The target is a bacterial DUF2283 domain-containing protein, or possibly one domain of it: MKVHYDEKSDAVYIRLDDKQKIIESKEVESGVILDFDVNGKVIGVEILNVKDRIGSDQLKELKFQVAN

The starting binder is a nanobody (VHH): DVQLVESGGGLVNPGGSLRLSCAASGRDISKYSTGWFRQAPGKEREFVVAINRKGETVDAVSLEGRFTISRDNAKNTVYLQINSLRPEDTAVYYCASGRHRMLSLLQDEEFYQYWGQGTLVTVSS

Here is the predicted structure of the unmutated complex.
Amino acid sequence: MKVHYDEKSDAVYIRLDDKQKIIESKEVESGVILDFDVNGKVIGVEILNVKDRIGSDQLKELKFQVAN
Amino acid sequence: DVQLVESGGGLVNPGGSLRLSCAASGRDISKYSTGWFRQAPGKEREFVVAINRKGETVDAVSLEGRFTISRDNAKNTVYLQINSLRPEDTAVYYCASGRHRMLSLLQDEEFYQYWGQGTLVTVSS
Repeated sequence: MKVHYDEKSDAVYIRLDDKQKIIESKEVESGVILDFDVNGKVIGVEILNVKDRIGSDQLKELKFQVAN
Repeated sequence: DVQLVESGGGLVNPGGSLRLSCAASGRDISKYSTGWFRQAPGKEREFVVAINRKGETVDAVSLEGRFTISRDNAKNTVYLQINSLRPEDTAVYYCASGRHRMLSLLQDEEFYQYWGQGTLVTVSS
């Protein structure tokens, strides 16, 4: 899994599976684009307007936690 | 039925300038991203410049800012301005249309679903 933030675009891209190719992409909500493989699985997510969603103070830190 | 048609290619002298056009049908370019790529004979297709729906742009750093993208939403047309042409700019130039807005993604061919057939630019040596 790869997560990429682009400051110029103020966008995040999350690639869940980088071994499959993107066959189709859909904007499912304003500023949320899903990428699908040939089997219809989501393999990528683009999220726009990230500063408005999470606040600019949080852009330099990612906390990844497994819930128990 | 999205179609992209490039035009404006031809033979130019070194140091000259050229403007290529990408006329789109079946898709409103103001709502999508457009990228320009090129392929020189015997080489892999490479990224040149792109514009997202907000009008933000990204270009290949190796091309030193000589390539500028713009668009005319009323004509549903995207342009590539090429300045200070060099013999190594000889290539077939392609426009492509995609849905993503993140500029770093627009440098990768995988994020473009529709492609034109290309227009040849030849820079004399």

The site spans target strands carrying H4, Y13, R15, E27, I33 and E46, along with loop residues such as S9 and I22. The nanobody meets it mainly through CDR3, while its CDR2 residue R53 forms a salt bridge with target E27. Numbering runs sequentially along each chain and follows no antibody scheme. Every structure and outcome here is a model's prediction, untested by experiment. Each trial swaps binder residues in the running best and is compared with it.

Q: Binder E110, in CDR3, forms a salt bridge with target R15, lies against target I22 and hydrogen-bonds to that residue's backbone. What does E110F do?

A: Computed binding goes down. The phenylalanine rests against target K21 instead, and binder H100 loses touch with target I33. The ring seems a poor substitute for the lost contacts, though this does not show that the charge itself is needed.

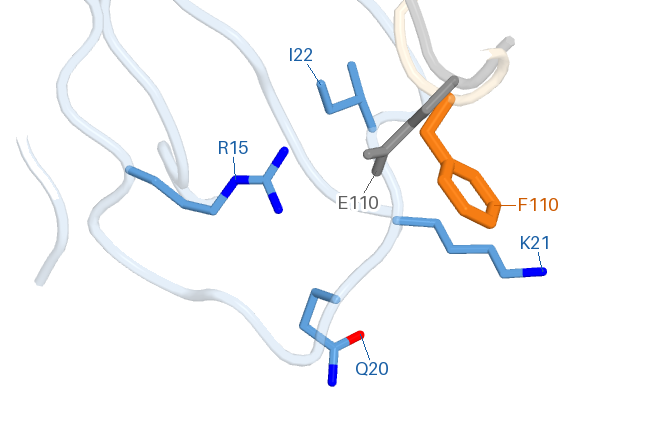
E110F near target R15, K21 and I22, with the old side chain gray, the new one orange and target residues blue. Only one of the repeated predictions is pictured each time, with dashes for its possible hydrogen bonds; the text counts only contacts that most of the models share.

Q: Binder L103, also in CDR3, hydrogen-bonds through its backbone to target D6 and S9. How does L103I fare?

A: Computed binding stays about level, so the starting design remains the running best. The bond to target S9 survives, while the one to D6 drops out. A position that works through its main chain may care little which side chain it carries.

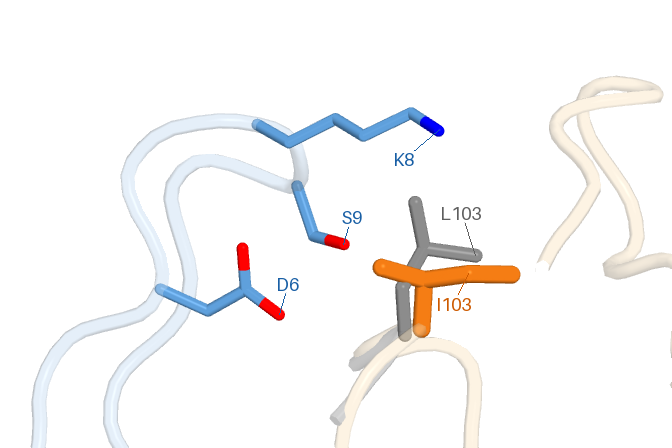
L103I beside target D6, K8 and S9.

Q: Binder M102, in CDR3, nestles among target H4, Y5, D6, A11 and Y13, with a backbone hydrogen bond to target E46. What follows from M102R?

A: Computed binding goes down sharply. The model cannot place the binder reliably, so there are no new contacts to interpret. Plausibly, this enclosed spot cannot accommodate a long, charged side chain.

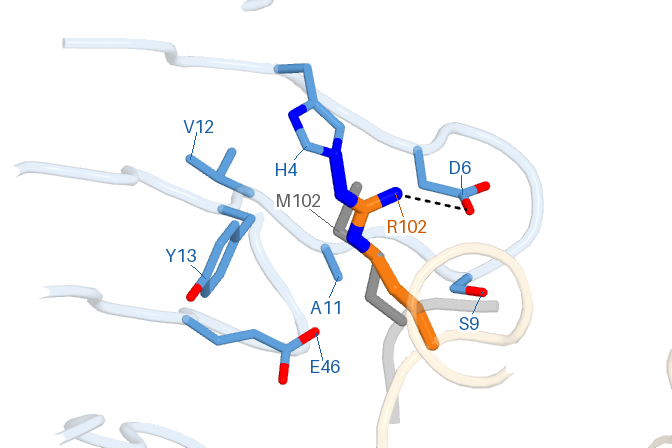
M102R with target H4, D6, A11, Y13 and E46.

Q: Back at binder E110, the partner of target R15 and I22, what happens with the small, polar side chain of E110S?

A: Down goes computed binding. Serine only grazes target I22, with neither the salt bridge nor the hydrogen bond. Those losses may contribute, since serine offers nothing in their place.

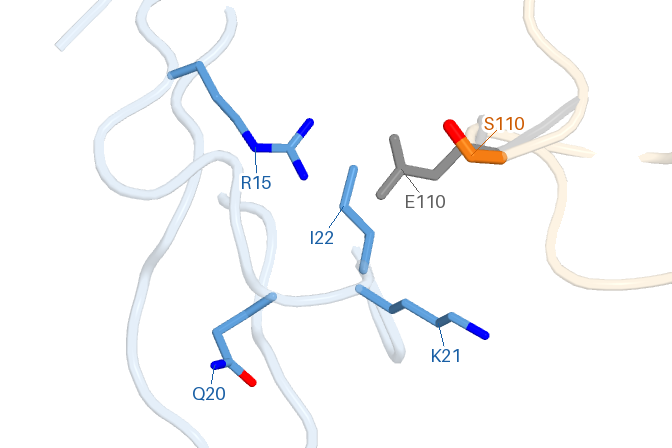
E110S near target R15 and I22.

Q: In CDR3, binder R101 forms a salt bridge with target E27, leans on L48 and bonds through its backbone to E46. Binder S104 hydrogen-bonds to target H4 and, through its backbone, to D6. What is the effect of R101V/S104T?

A: Computed binding goes up, and the pair joins the running best. Both backbone bonds persist and valine still touches target L48, although the salt bridge and the bond to target H4 are gone. Valine and threonine both branch close to the main chain, which may steady an extended stretch of loop. Neither swap can be credited alone.

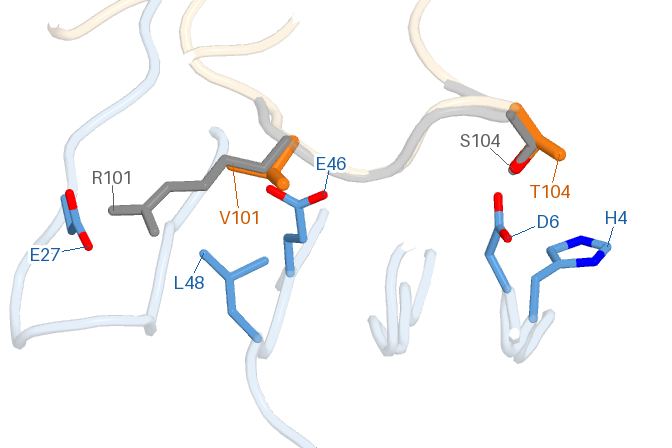
R101V/S104T among target H4, D6, E27, E46 and L48.

Q: In this running best, binder E110 still pairs with target R15 and touches I22. What if E110G removes the side chain altogether?

A: Computed binding hardly moves, and E110 is kept. Glycine makes only faint contact with target I22, so the salt bridge appears dispensable here. The contacts do not explain why glycine is tolerated when serine was not; backbone flexibility or the altered loop could be involved.

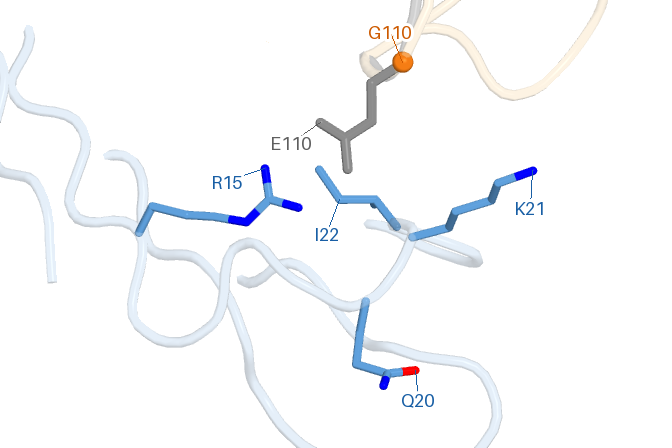
E110G near target R15 and I22.

Q: Binder K54, in CDR2, just brushes target S9, and binder L105, in CDR3, lies against target Y13. What comes of K54R/L105R?

A: The pair leaves computed binding about where it was and is not carried forward. Binder R54 hydrogen-bonds to target N49 and the backbone of S9. Binder R105 keeps the contact with target Y13 and bonds to H4. The new bonds may only repay the cost of taking charged groups out of water, or one swap may offset the other.

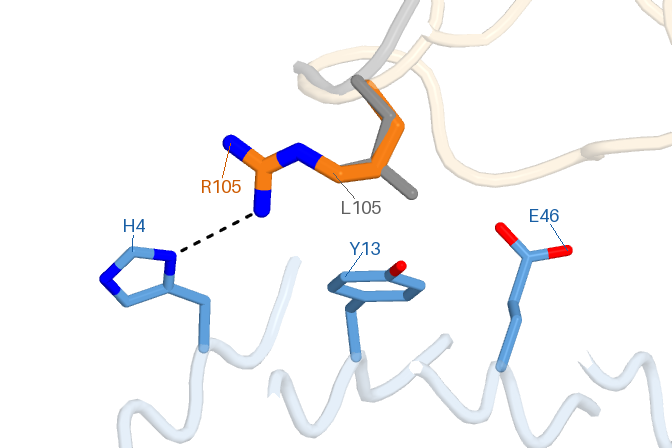
L105R beside target H4, Y13 and E46.

Q: Binder F111, in CDR3, sits against target Y13 and I22. How does the larger ring of F111W do?

A: There is no real change in computed binding, and F111 stays. Tryptophan touches the same target residues. Elsewhere, binder L103 gains contact with target S9, while binder E110 loses its contact with target I22. Either ring seems able to cover this hydrophobic patch.

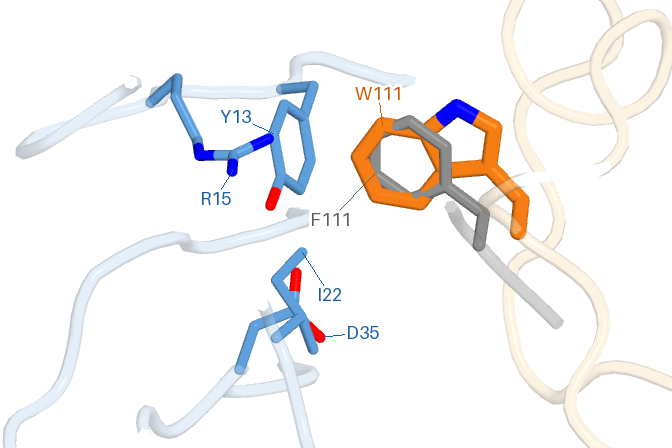
F111W with target Y13, R15, I22 and D35.

Q: Binder L105 rests on the ring of target Y13. What does L105Q do?

A: This swap sends computed binding down. Glutamine still touches target Y13, but gains no hydrogen bond. A polar group probably pays a price here unless it finds a partner, as arginine did with target H4, though that comparison is clouded by the accompanying K54R.

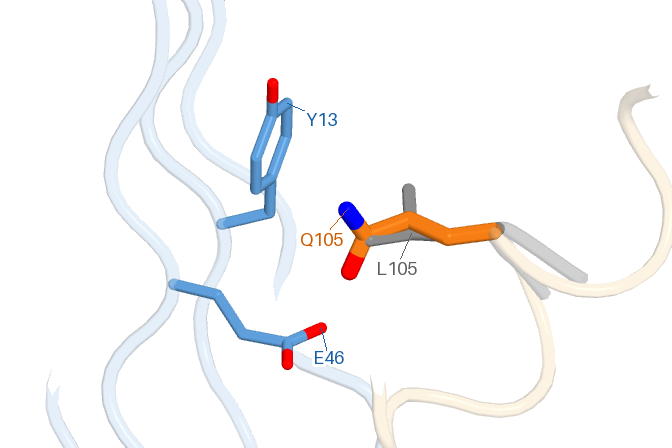
L105Q beside target Y13 and E46.

Q: Binder L103 now lies against target K8, with its backbone bonded to target S9. What is the result of L103R?

A: Computed binding holds roughly steady, and leucine is retained. The bond to target S9 remains, but arginine brings its positive charge near target K8, and binder T57 loses its backbone bond to that lysine. The tolerance again suggests that the main chain matters most at this position.

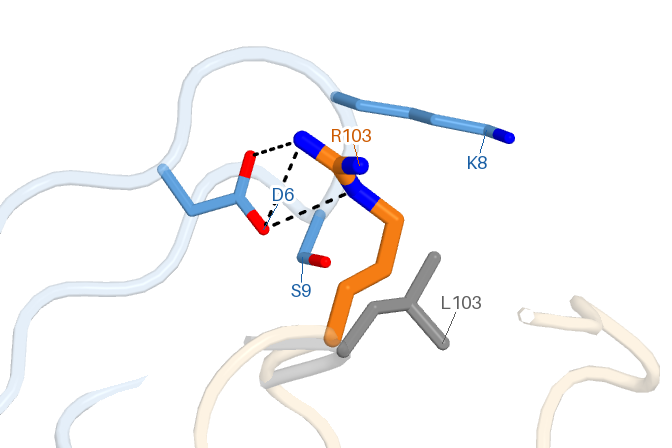
L103R near target D6, K8 and S9.

Q: Binder R99, in CDR3, runs along target S25 and K26 and hydrogen-bonds to the backbone of S25. What does R99L bring?

A: Computed binding goes up, and L99 enters the running best. Leucine gives up the hydrogen bond but touches target E27 and I33 as well as S25 and K26. Meanwhile, binder M102 loses contact with target Y5. A snug hydrophobic fit reaching target I33 likely explains the gain, perhaps helped by removing a positive charge beside target K26.

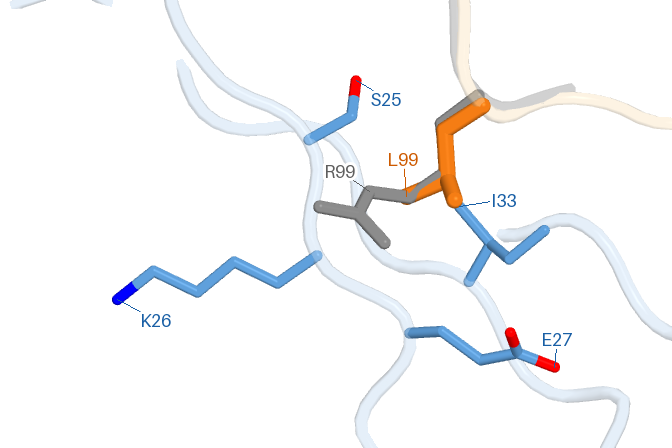
R99L against target S25, K26, E27 and I33.

Q: Binder V101 touches target L48 and bonds through its backbone to target E46. What happens with V101F?

A: The result is a drop in computed binding. Phenylalanine keeps both interactions and also reaches target S9. More contact need not mean a better fit, and the ring may be too bulky for this spot.

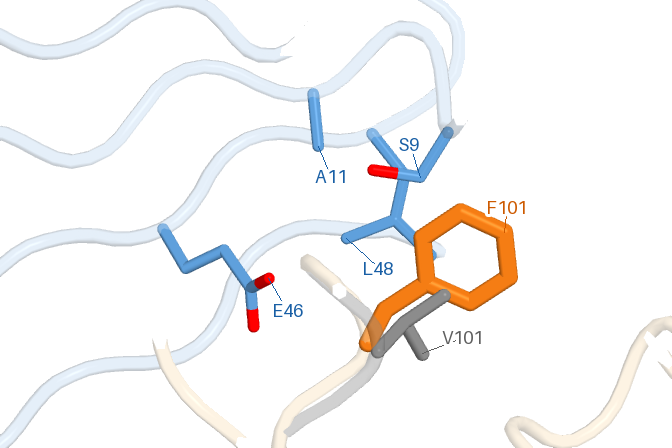
V101F among target S9, A11, E46 and L48.

Q: V101I adds just one carbon to the same binder residue, beside target L48 and E46. How does that turn out?

A: Computed binding goes down here too. Isoleucine keeps valine's contacts, and binder M102 now touches target V12, but binder L99 slips away from target E27. Even a little added bulk may shift the loop, so valine looks like the best-fitting size of the three.

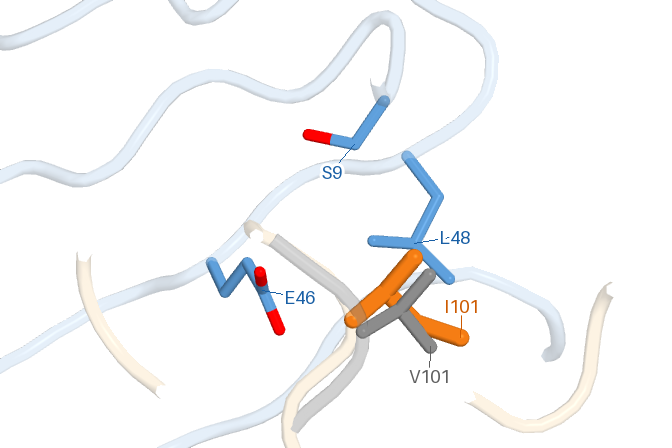
V101I near target S9, E46 and L48.

Q: Binder L99 spans target S25, K26, E27 and I33. What is the effect of L99F?

A: With phenylalanine, computed binding falls. The ring keeps target S25 and K26 but misses E27 and I33, as arginine did. Binder L103 loses its backbone bond to target S9, while binder M102 reaches target V12 and binder Q113 bonds to target S25. Position 99 seems to need leucine's shape as well as its hydrophobicity.

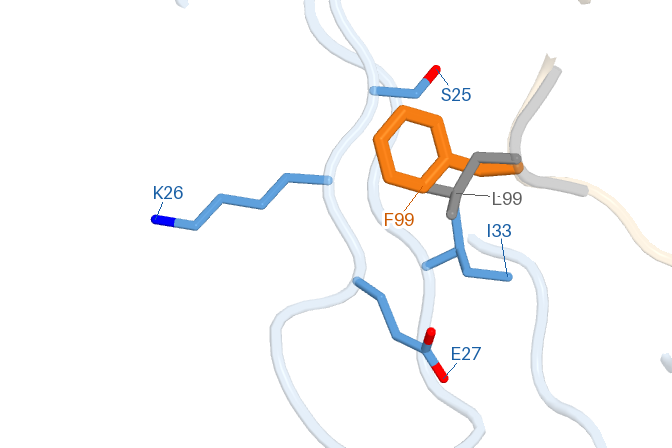
L99F with target S25, K26, E27 and I33.

Q: Binder Q113, near the end of CDR3, only skims target E24 and S25. What does Q113M do?

A: Computed binding is essentially unchanged, so Q113 remains. Methionine lightly brushes the target from I22 to S25, and binder E56 gains contact with target S9. This position is probably too peripheral for the swap to matter.

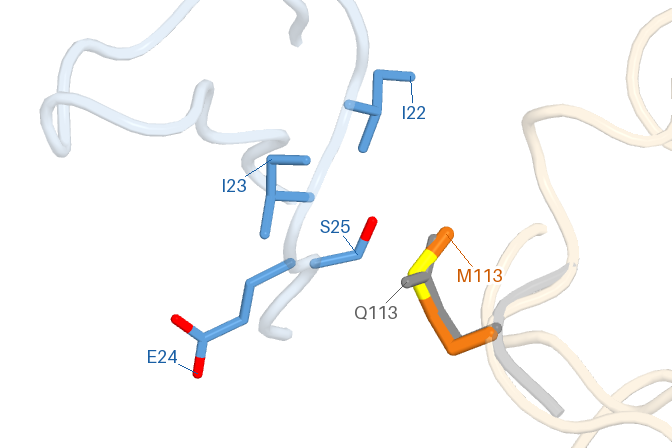
Q113M alongside target I22, I23, E24 and S25.

Q: Binder M102 now sits against target H4, D6 and A11, its backbone still bonded to target E46. What follows from M102S?

A: Up goes computed binding, and S102 is carried forward. Serine keeps the backbone bond and adds a hydrogen bond to target H4. Binder T104 and L105 now also touch that histidine, and binder E56 touches target S9. A small polar side chain may let the loop settle closer, which fits arginine's poor showing in the same place.

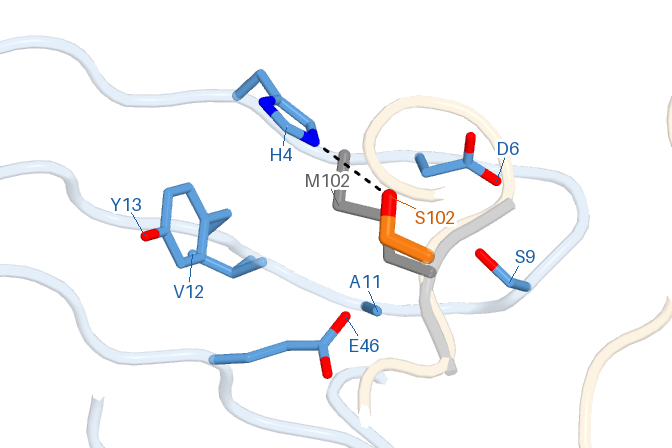
M102S with target H4, D6, A11, Y13 and E46.

The overall best design carries R99L/R101V/M102S/S104T. Its computed binding is far above that of the start, and its interface is predicted with confidence. Its sequence is: DVQLVESGGGLVNPGGSLRLSCAASGRDISKYSTGWFRQAPGKEREFVVAINRKGETVDAVSLEGRFTISRDNAKNTVYLQINSLRPEDTAVYYCASGLHVSLTLLQDEEFYQYWGQGTLVTVSS

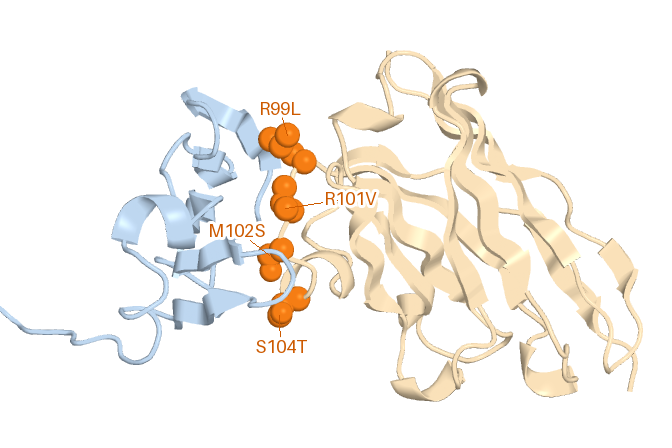
The whole final complex, with the target pale blue, the binder pale orange and side chains that differ from the start as orange spheres.

So what does this target want from a binder? The predictions favor a close-fitting CDR3 whose backbone, at positions 101 to 104, hydrogen-bonds to target E46, S9 and D6. They favor leucine at 99 to reach target I33, compact valine at 101 beside target L48, and small, polar serine at 102 to bond with target H4. Threonine at 104 belongs to that arrangement, though it was only tried together with valine.

Around this core, leucine at 105 and an aromatic ring at 111 cover target Y13. Binder H100 bonds to target D35 and binder R53 pairs with target E27, but neither was varied. Glutamate at 110 is a reasonable choice opposite target R15, although glycine does about as well, and positions 103 and 113 tolerate the swaps tried.

The predictions argue most strongly against arginine at 102. They also disfavor phenylalanine at 99, phenylalanine or isoleucine at 101, glutamine at 105, and phenylalanine or serine at 110. Across this site, they reward side chains of fitting size and shape more than added bulk or extra polar contacts.